Editing a minibinder against a GP-PDE domain protein

The binder covers a patch of loops and helices on a GP-PDE domain-containing protein from Actinomycetota, where charged side chains mingle with polar and nonpolar ones. It is an 84-residue minibinder that lays two helices against this surface. All structures here are computer models, and every effect on binding is a prediction drawn from them, not a measurement.

Target sequence: MQQRLPSLFEEPILFAHRGASAHARENTLNAFSLAQKLGATGVESDIWITADRQIVLDHDGLVRVGLRKKPISTLNRNQLPSHIPTLDELLTHIGSETPISVDVKDVGAFEQLNKYQLNKAIVWLCHPSMETLVRQRPLLPDYRLVNSVRLAKIKEGPERRAASLSQYGIDALNMHITDWNGGLVALVHRFGLAAFGWDLQHPPVIVDGLRMGLDAIFSDWVDRMVDARQTL

Starting binder sequence: MSEIERLERKFERRLRRAERDAEALFRRFEREYRRTGGGSPEDRQRFSEAFLAYMIDQFERQVRIAVINLAYDLKDARRRERRR

A model of the two together, with the target as the first chain:
């Protein structure tokens, strides 16, 4: 049996993807509460910004108004369905010491995040564009920044990408679980970057991800992550 | 569409993704190989062998995980049917 490679963290973060979304409606306060009850050590969501500058949690960023779907960015908070929470409601609900990972779907949210009073060191802001993250780094000095990208989309290769991310003070590389192996995790760690993996839904895949030294994983199945971690 | 058919299509999408990623990696190999033009034949051979091994590892890994996911997705589907 292959020995577990070390994470850069004392414990890897077990992020509940959109909350405990295998058990409850994704991106709802109930899904986040259930994730904590089941033992998740972080929660994950997707953020958009409303026309009146509220940060809200939703995957697609579209809501039905009458017969048409409209972008959240064209609507005020009070025009949204009641199940869509704000980031403030999430923070109040889960407490100030739970790590959060958010996919920043609307770059306007970065400006609003700068105004938040919270423990920014445990808030991970994910974006697919390294160039966008580099621009945000000096404007958001206390937040964690994460480049979320598929390996095949990294034209310069993973070593040069890791070097660039490290040079610009980006904190992590997040890729699909199929993009990682132990050697690539070790490479990313040598640059001082955390390695995050997503789409780990079944026990053998979760165990494999943790064994290769991933510093955080994302799953819909919080109970499976917790069980798998306990076997290691 | 049945749940089994849905799971088969999900598996097929993962296999198609593995194929597209392999093609993207081959295009990157081609660019890097041309960029090293003028190097020794031995250097180009070592680069090619290392890149080929990397491409093989990546493809095998994607296929393996797709198969594991299918097997477990099928187990989950059978559990749901028994519990109703």

Residues named below with numbers of 150 or higher belong to the target, and lower numbers belong to the binder. Each design is made from, and compared with, the best one so far, called the working design.

Q: What does R61H do in the binder's second helix?

A: It is predicted to diminish binding. Arg61 hydrogen-bonds to the backbone of the target's Trp180, lies against Trp180 and Asn181, and forms a salt bridge with Asp208. His61 bonds to the backbone of Ile177 and Trp180 and touches Thr178, but the other contacts go. A short, mostly uncharged ring probably cannot replace arginine's reach, and Arg61 stays.

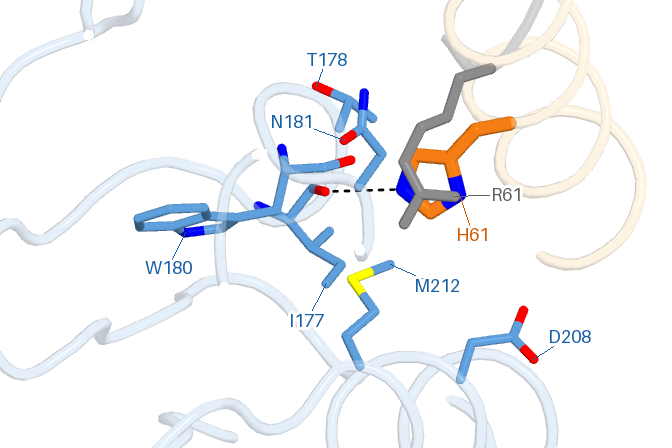
R61H near the target's Ile177, Thr178, Trp180 and Asp208, with the old side chain gray, the new one orange and target residues blue. The close-ups each come from a single predicted structure, whose polar contacts are dashed; the text follows the consensus of the predictions, so the two can differ.

Q: How does R28L, in the first helix, fare?

A: Predicted binding is about the same. Leucine rests against the target's Gly157 just as arginine does, which suggests that this contact needs no positive charge. The edit is not kept.

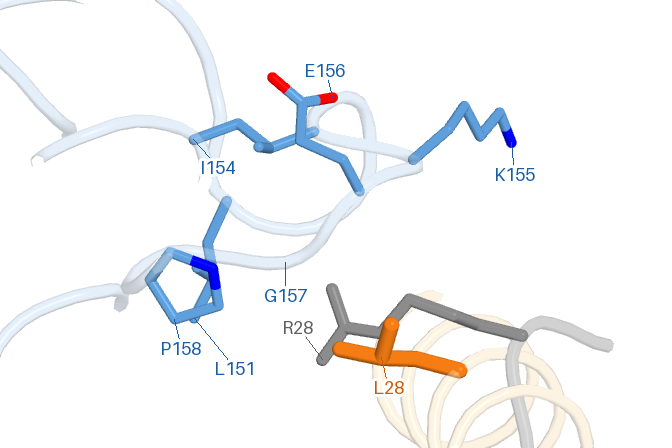
R28L beside the target's Ile154, Lys155 and Gly157.

Q: What comes of L25F, also in the first helix?

A: This edit is predicted to boost binding. Leu25 has no lasting contact with the target, whereas Phe25 settles against Leu151 and Ala152. The larger ring likely bridges a gap and shields these nonpolar side chains from water. This becomes the working design.

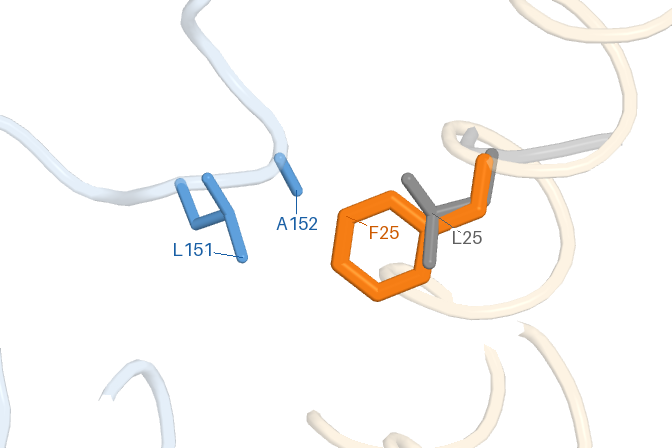
L25F with the target's Leu151 and Ala152.

Q: What happens with E32K/R61H/D76E?

A: Together they are predicted to diminish binding. Position 32 stays clear of the target, and Glu76 keeps the salt bridge that Asp76 makes with Arg224. His61 again trades arginine's contact with Trp180 for one with Thr178, while bonding to the target's backbone. Elsewhere, Asp21 loses its salt bridge with Arg150 and Phe25 leaves Leu151. R61H is a plausible cause, given its effect alone, and the set is dropped.

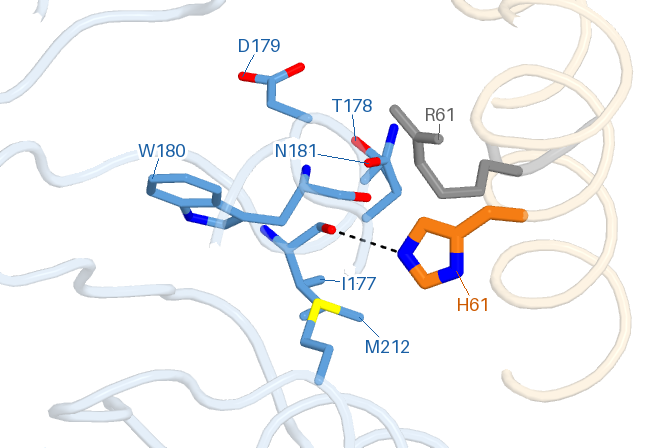
R61H, from E32K/R61H/D76E, near the target's Ile177, Thr178 and Trp180.

Q: And R9L/R31E/R61H?

A: This combination is predicted to diminish binding sharply. Position 9 engages the target in neither form, Glu31 gives up Arg31's hydrogen bond to the backbone of Lys155, and His61 shifts toward Ile177 and Thr178 as before. Asp21 and Phe25 both lose touch with Ala152. A loosened first helix may add to the cost of histidine, but the edits' shares cannot be separated. None is kept.

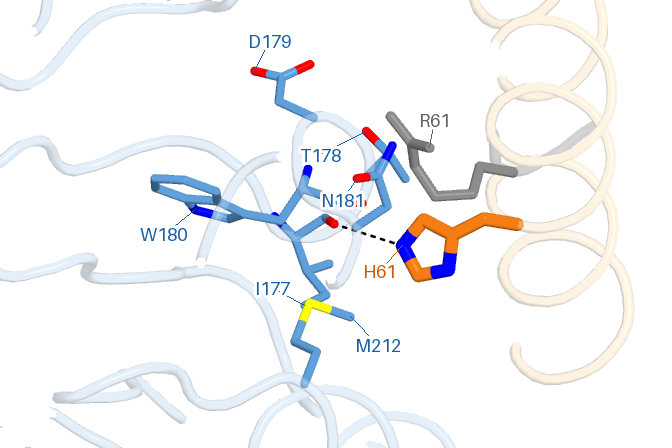
R61H, from R9L/R31E/R61H, beside the target's Thr178, Trp180 and Asn181.

Q: What is the effect of R28M/R35W/Y72Q, spread over both helices?

A: The three are predicted to diminish binding greatly. Met28 only grazes the target around Gly157, where Arg28 rests. Trp35 lies against Arg160, replacing an arginine that faces a like charge there. In the second helix, Tyr72 covers His202, Pro203 and Pro204, while Gln72 misses Pro203. Aromatic rings fit well against prolines, so losing this one may matter, though no design tests it alone. The working design stands.

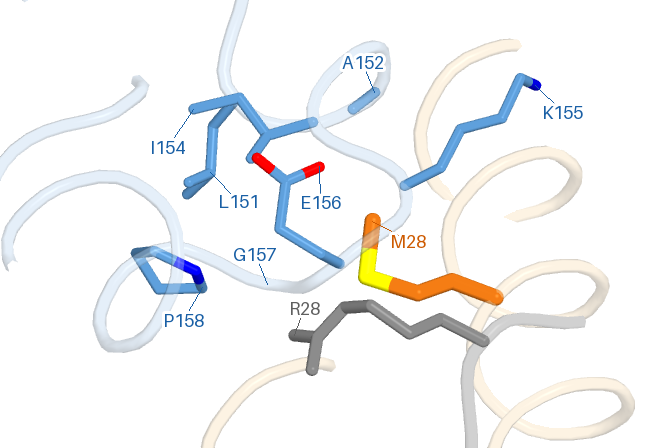
R28M near the target's Leu151, Ala152, Lys155 and Gly157.

Q: How does the second helix take D57H/Q62N/D76N?

A: These edits are predicted to diminish binding severely, and the model cannot place the binder reliably. In the working design, Asp57 hydrogen-bonds to the target's Asn181, Gln62 leans on Thr178, and Asp76 pairs with Arg224. Removing the acids and shortening residue 62 could disturb all these sites, but the new contacts are unknown. The edits are discarded.

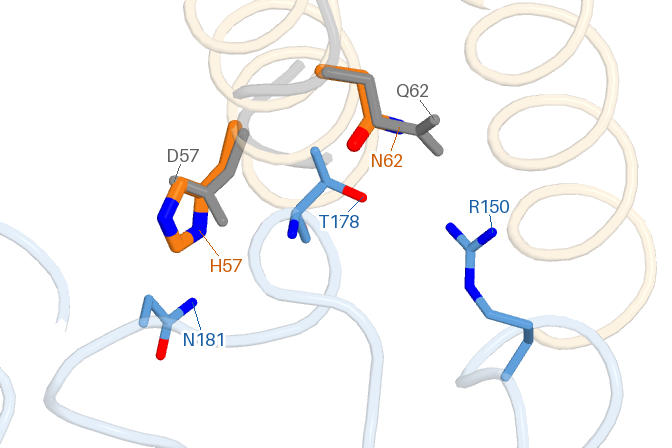
Q62N and D57H, overlaid on the earlier design's pose, with the target's Arg150, Thr178 and Asn181.

Q: What does D21Y do in the first helix?

A: On its own, it is predicted to diminish binding sharply. Asp21 forms a salt bridge with the target's Arg150 and sits against Ala152, although the acidic Asp179 is close. Tyr21 touches Leu151 instead, and Phe25 loses its contact with Ala152. The site seems to favor a small acid, since the ring cancels the charge pair and may crowd its neighbor. Asp21 stays.

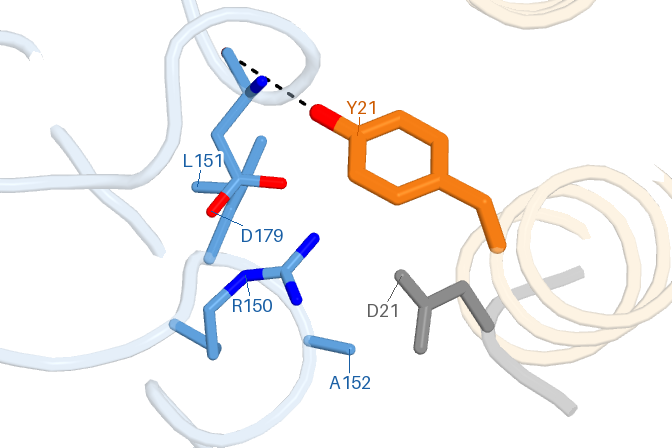
D21Y among the target's Arg150, Leu151, Ala152 and Asp179.

Q: What about D21F/F25L/D76S?

A: This design is predicted to diminish binding heavily, with no trustworthy placement of the binder. It removes the acids that pair with the target's Arg150 and Arg224, along with the ring that covers Leu151 and Ala152. Earlier single edits suggest that positions 21 and 25 both contribute, while the part played by Ser76 is unknown. It is set aside.

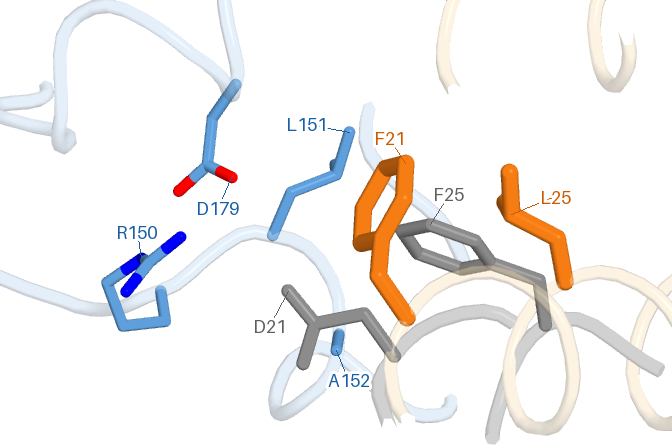
D21F and F25L near the target's Arg150, Leu151 and Ala152.

Q: Where does D21I/R28L/D57Y lead?

A: It is predicted to diminish binding by a wide margin. Ile21 merely brushes Arg150 and its surroundings, and Phe25 again leaves Ala152. Leu28 only skims the Gly157 region, and Tyr57 rests against Asn181 without aspartate's hydrogen bond. R28L alone made little difference earlier, so suspicion falls on the other edits, especially the loss of Asp21. Nothing carries forward.

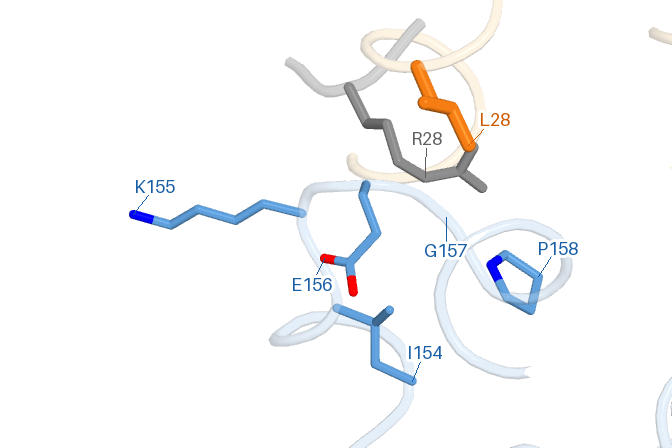
R28L, from D21I/R28L/D57Y, beside the target's Lys155, Glu156, Gly157 and Pro158.

Q: What does D76E do by itself, late in the second helix?

A: It leaves predicted binding essentially unchanged. Glutamate is a carbon longer than aspartate but forms the same salt bridge with the target's Arg224, whose flexible side chain can presumably accommodate either. The working design keeps Asp76.

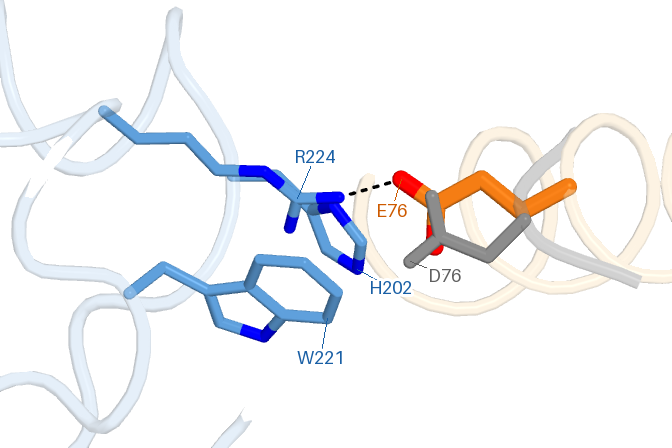
D76E with the target's His202, Trp221 and Arg224.

Q: How does A24E/R28Q/Q58N turn out?

A: The set is predicted to boost binding. Ala24 hardly reaches the target's Ala152, whereas Glu24 lies against it and forms a salt bridge with Lys155. Gln28 exchanges arginine's contact with Gly157 for a hydrogen bond to the backbone of Ala152. Residue 58 only skirts Leu151, Thr178 and Asp179 in either form. Adding an acid and removing a positive charge plausibly suits this lysine-bearing stretch, though no edit can be credited alone. All three enter the working design.

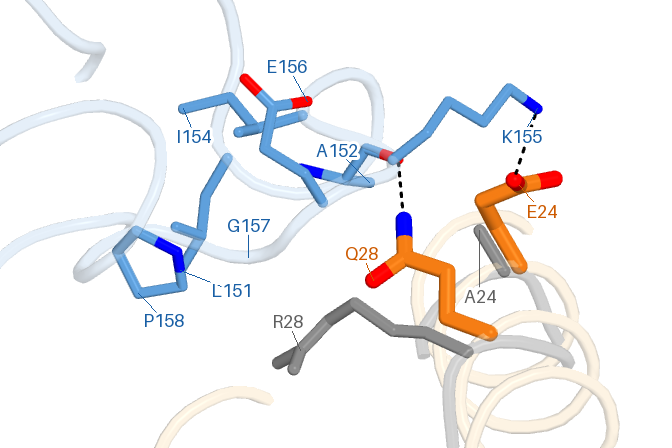
R28Q and A24E near the target's Ala152, Lys155 and Gly157.

Q: What follows from R17Y in the first helix?

A: The edit is predicted to diminish binding. Arg17 lies against the target's Arg150 despite their shared charge, while Tyr17 makes no persistent contact. Removing a repulsion might be expected to help, so the contacts do not clearly explain this result. Arg17 is retained.

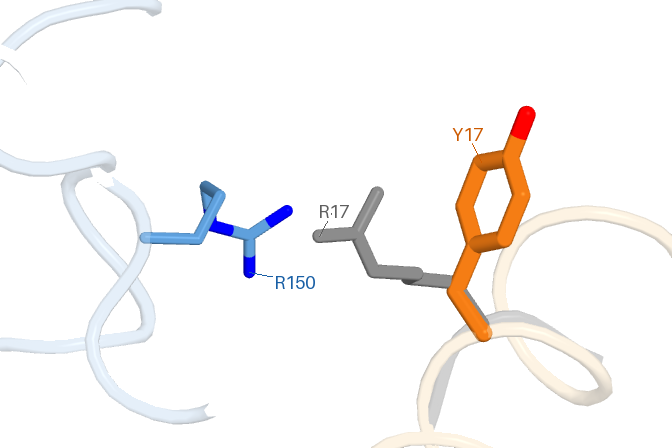
R17Y with the target's Arg150.

Q: And R17E/R35G/D76E?

A: Predicted binding holds about level. Glu17 and Gly35 remove positive charges near the target's Arg150 and Arg160, but neither engages the target, and Glu76 preserves the bridge to Arg224. Contact between residue 17 and Arg150 therefore seems dispensable here, although opposing effects could be cancelling. The edits are not adopted.

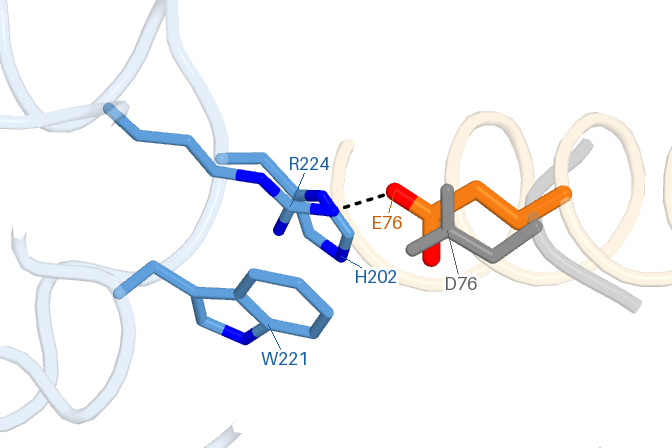
D76E, from R17E/R35G/D76E, near the target's His202, Trp221 and Arg224.

Q: What does the charge reversal K10E do?

A: It has no clear effect on predicted binding. Neither lysine nor glutamate at this early position in the first helix holds on to the target, which probably explains the tolerance. Lys10 remains.

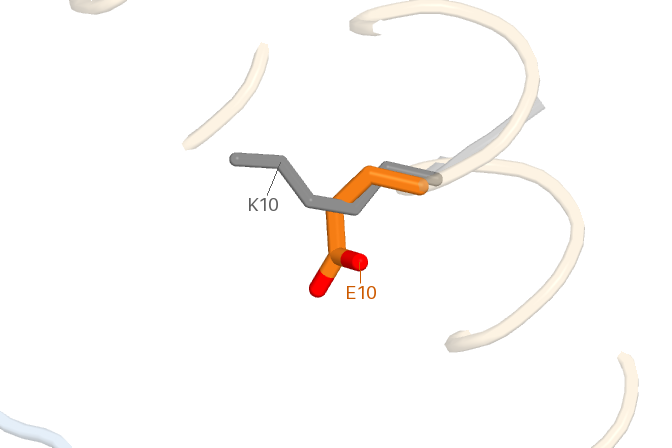
K10E, with no target residue near enough to be drawn.

Q: How does R61F compare?

A: It is predicted to diminish binding drastically, leaving the binder's position uncertain. In the working design, Arg61 lies along the target's Thr178 and Trp180 and hydrogen-bonds to the backbone of both. Phenylalanine's ring cannot make such bonds. Since histidine makes backbone bonds and still falls short, the site appears to favor length and flexibility as well as hydrogen-bond donors. Arg61 stays.

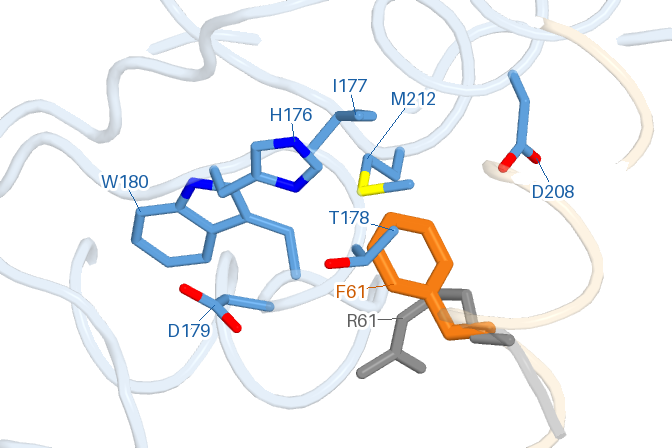
R61F, overlaid on the earlier design's pose, with the target's Thr178, Trp180 and Asp208.

Q: What is the result of R14K in the first helix?

A: Binding is predicted to stay much as it is. Lysine keeps arginine's salt bridge with the target's Asp199, suggesting that either positive side chain serves. The edit is not taken up.

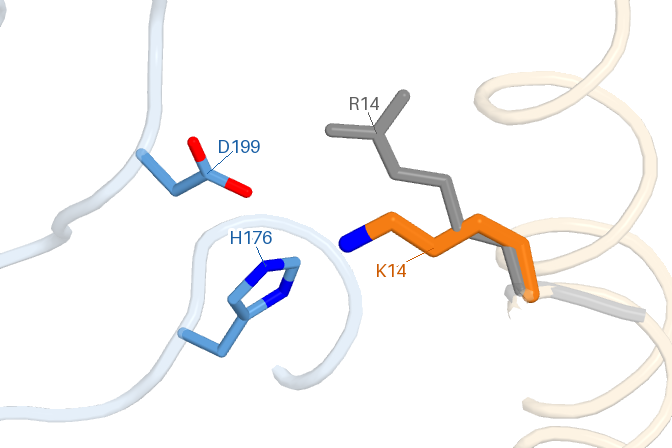
R14K beside the target's His176 and Asp199.

The best design overall carries A24E/L25F/R28Q/Q58N. Its interface is modelled with confidence, and it is predicted to bind better than the starting design.

Final binder sequence: MSEIERLERKFERRLRRAERDAEEFFRQFEREYRRTGGGSPEDRQRFSEAFLAYMIDNFERQVRIAVINLAYDLKDARRRERRR

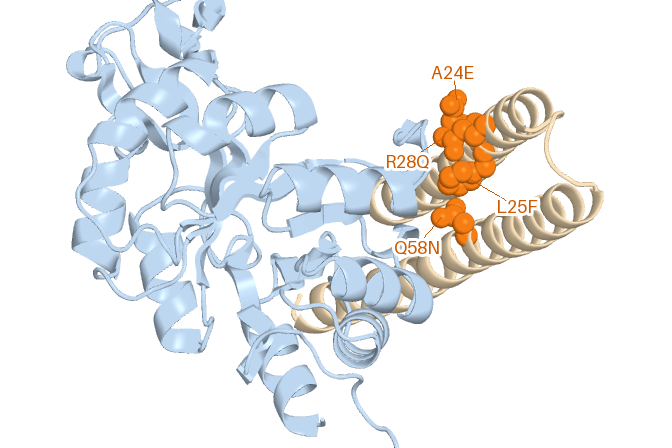
The whole final complex, with the target pale blue, the binder pale orange and the side chains that differ from the start as orange spheres.

For this target, the predictions favor a first helix with a small acid at 21 facing Arg150 and an aromatic ring at 25 covering Leu151 and Ala152. Glu24 toward Lys155 and Gln28 toward the Ala152 backbone are favored as part of a set with Asn58. Arginine or lysine at 14 pairs with Asp199.

On the second helix, they favor arginine at 61, reaching the backbone around Thr178 and Trp180, and either acid at 76 opposite Arg224. Tyr72 over His202, Pro203 and Pro204, Asp57 at Asn181 and Gln62 at Thr178 look worth keeping, though they are changed only alongside other edits. The predictions argue against bulky uncharged residues at 21, histidine or phenylalanine at 61, and tyrosine at 17.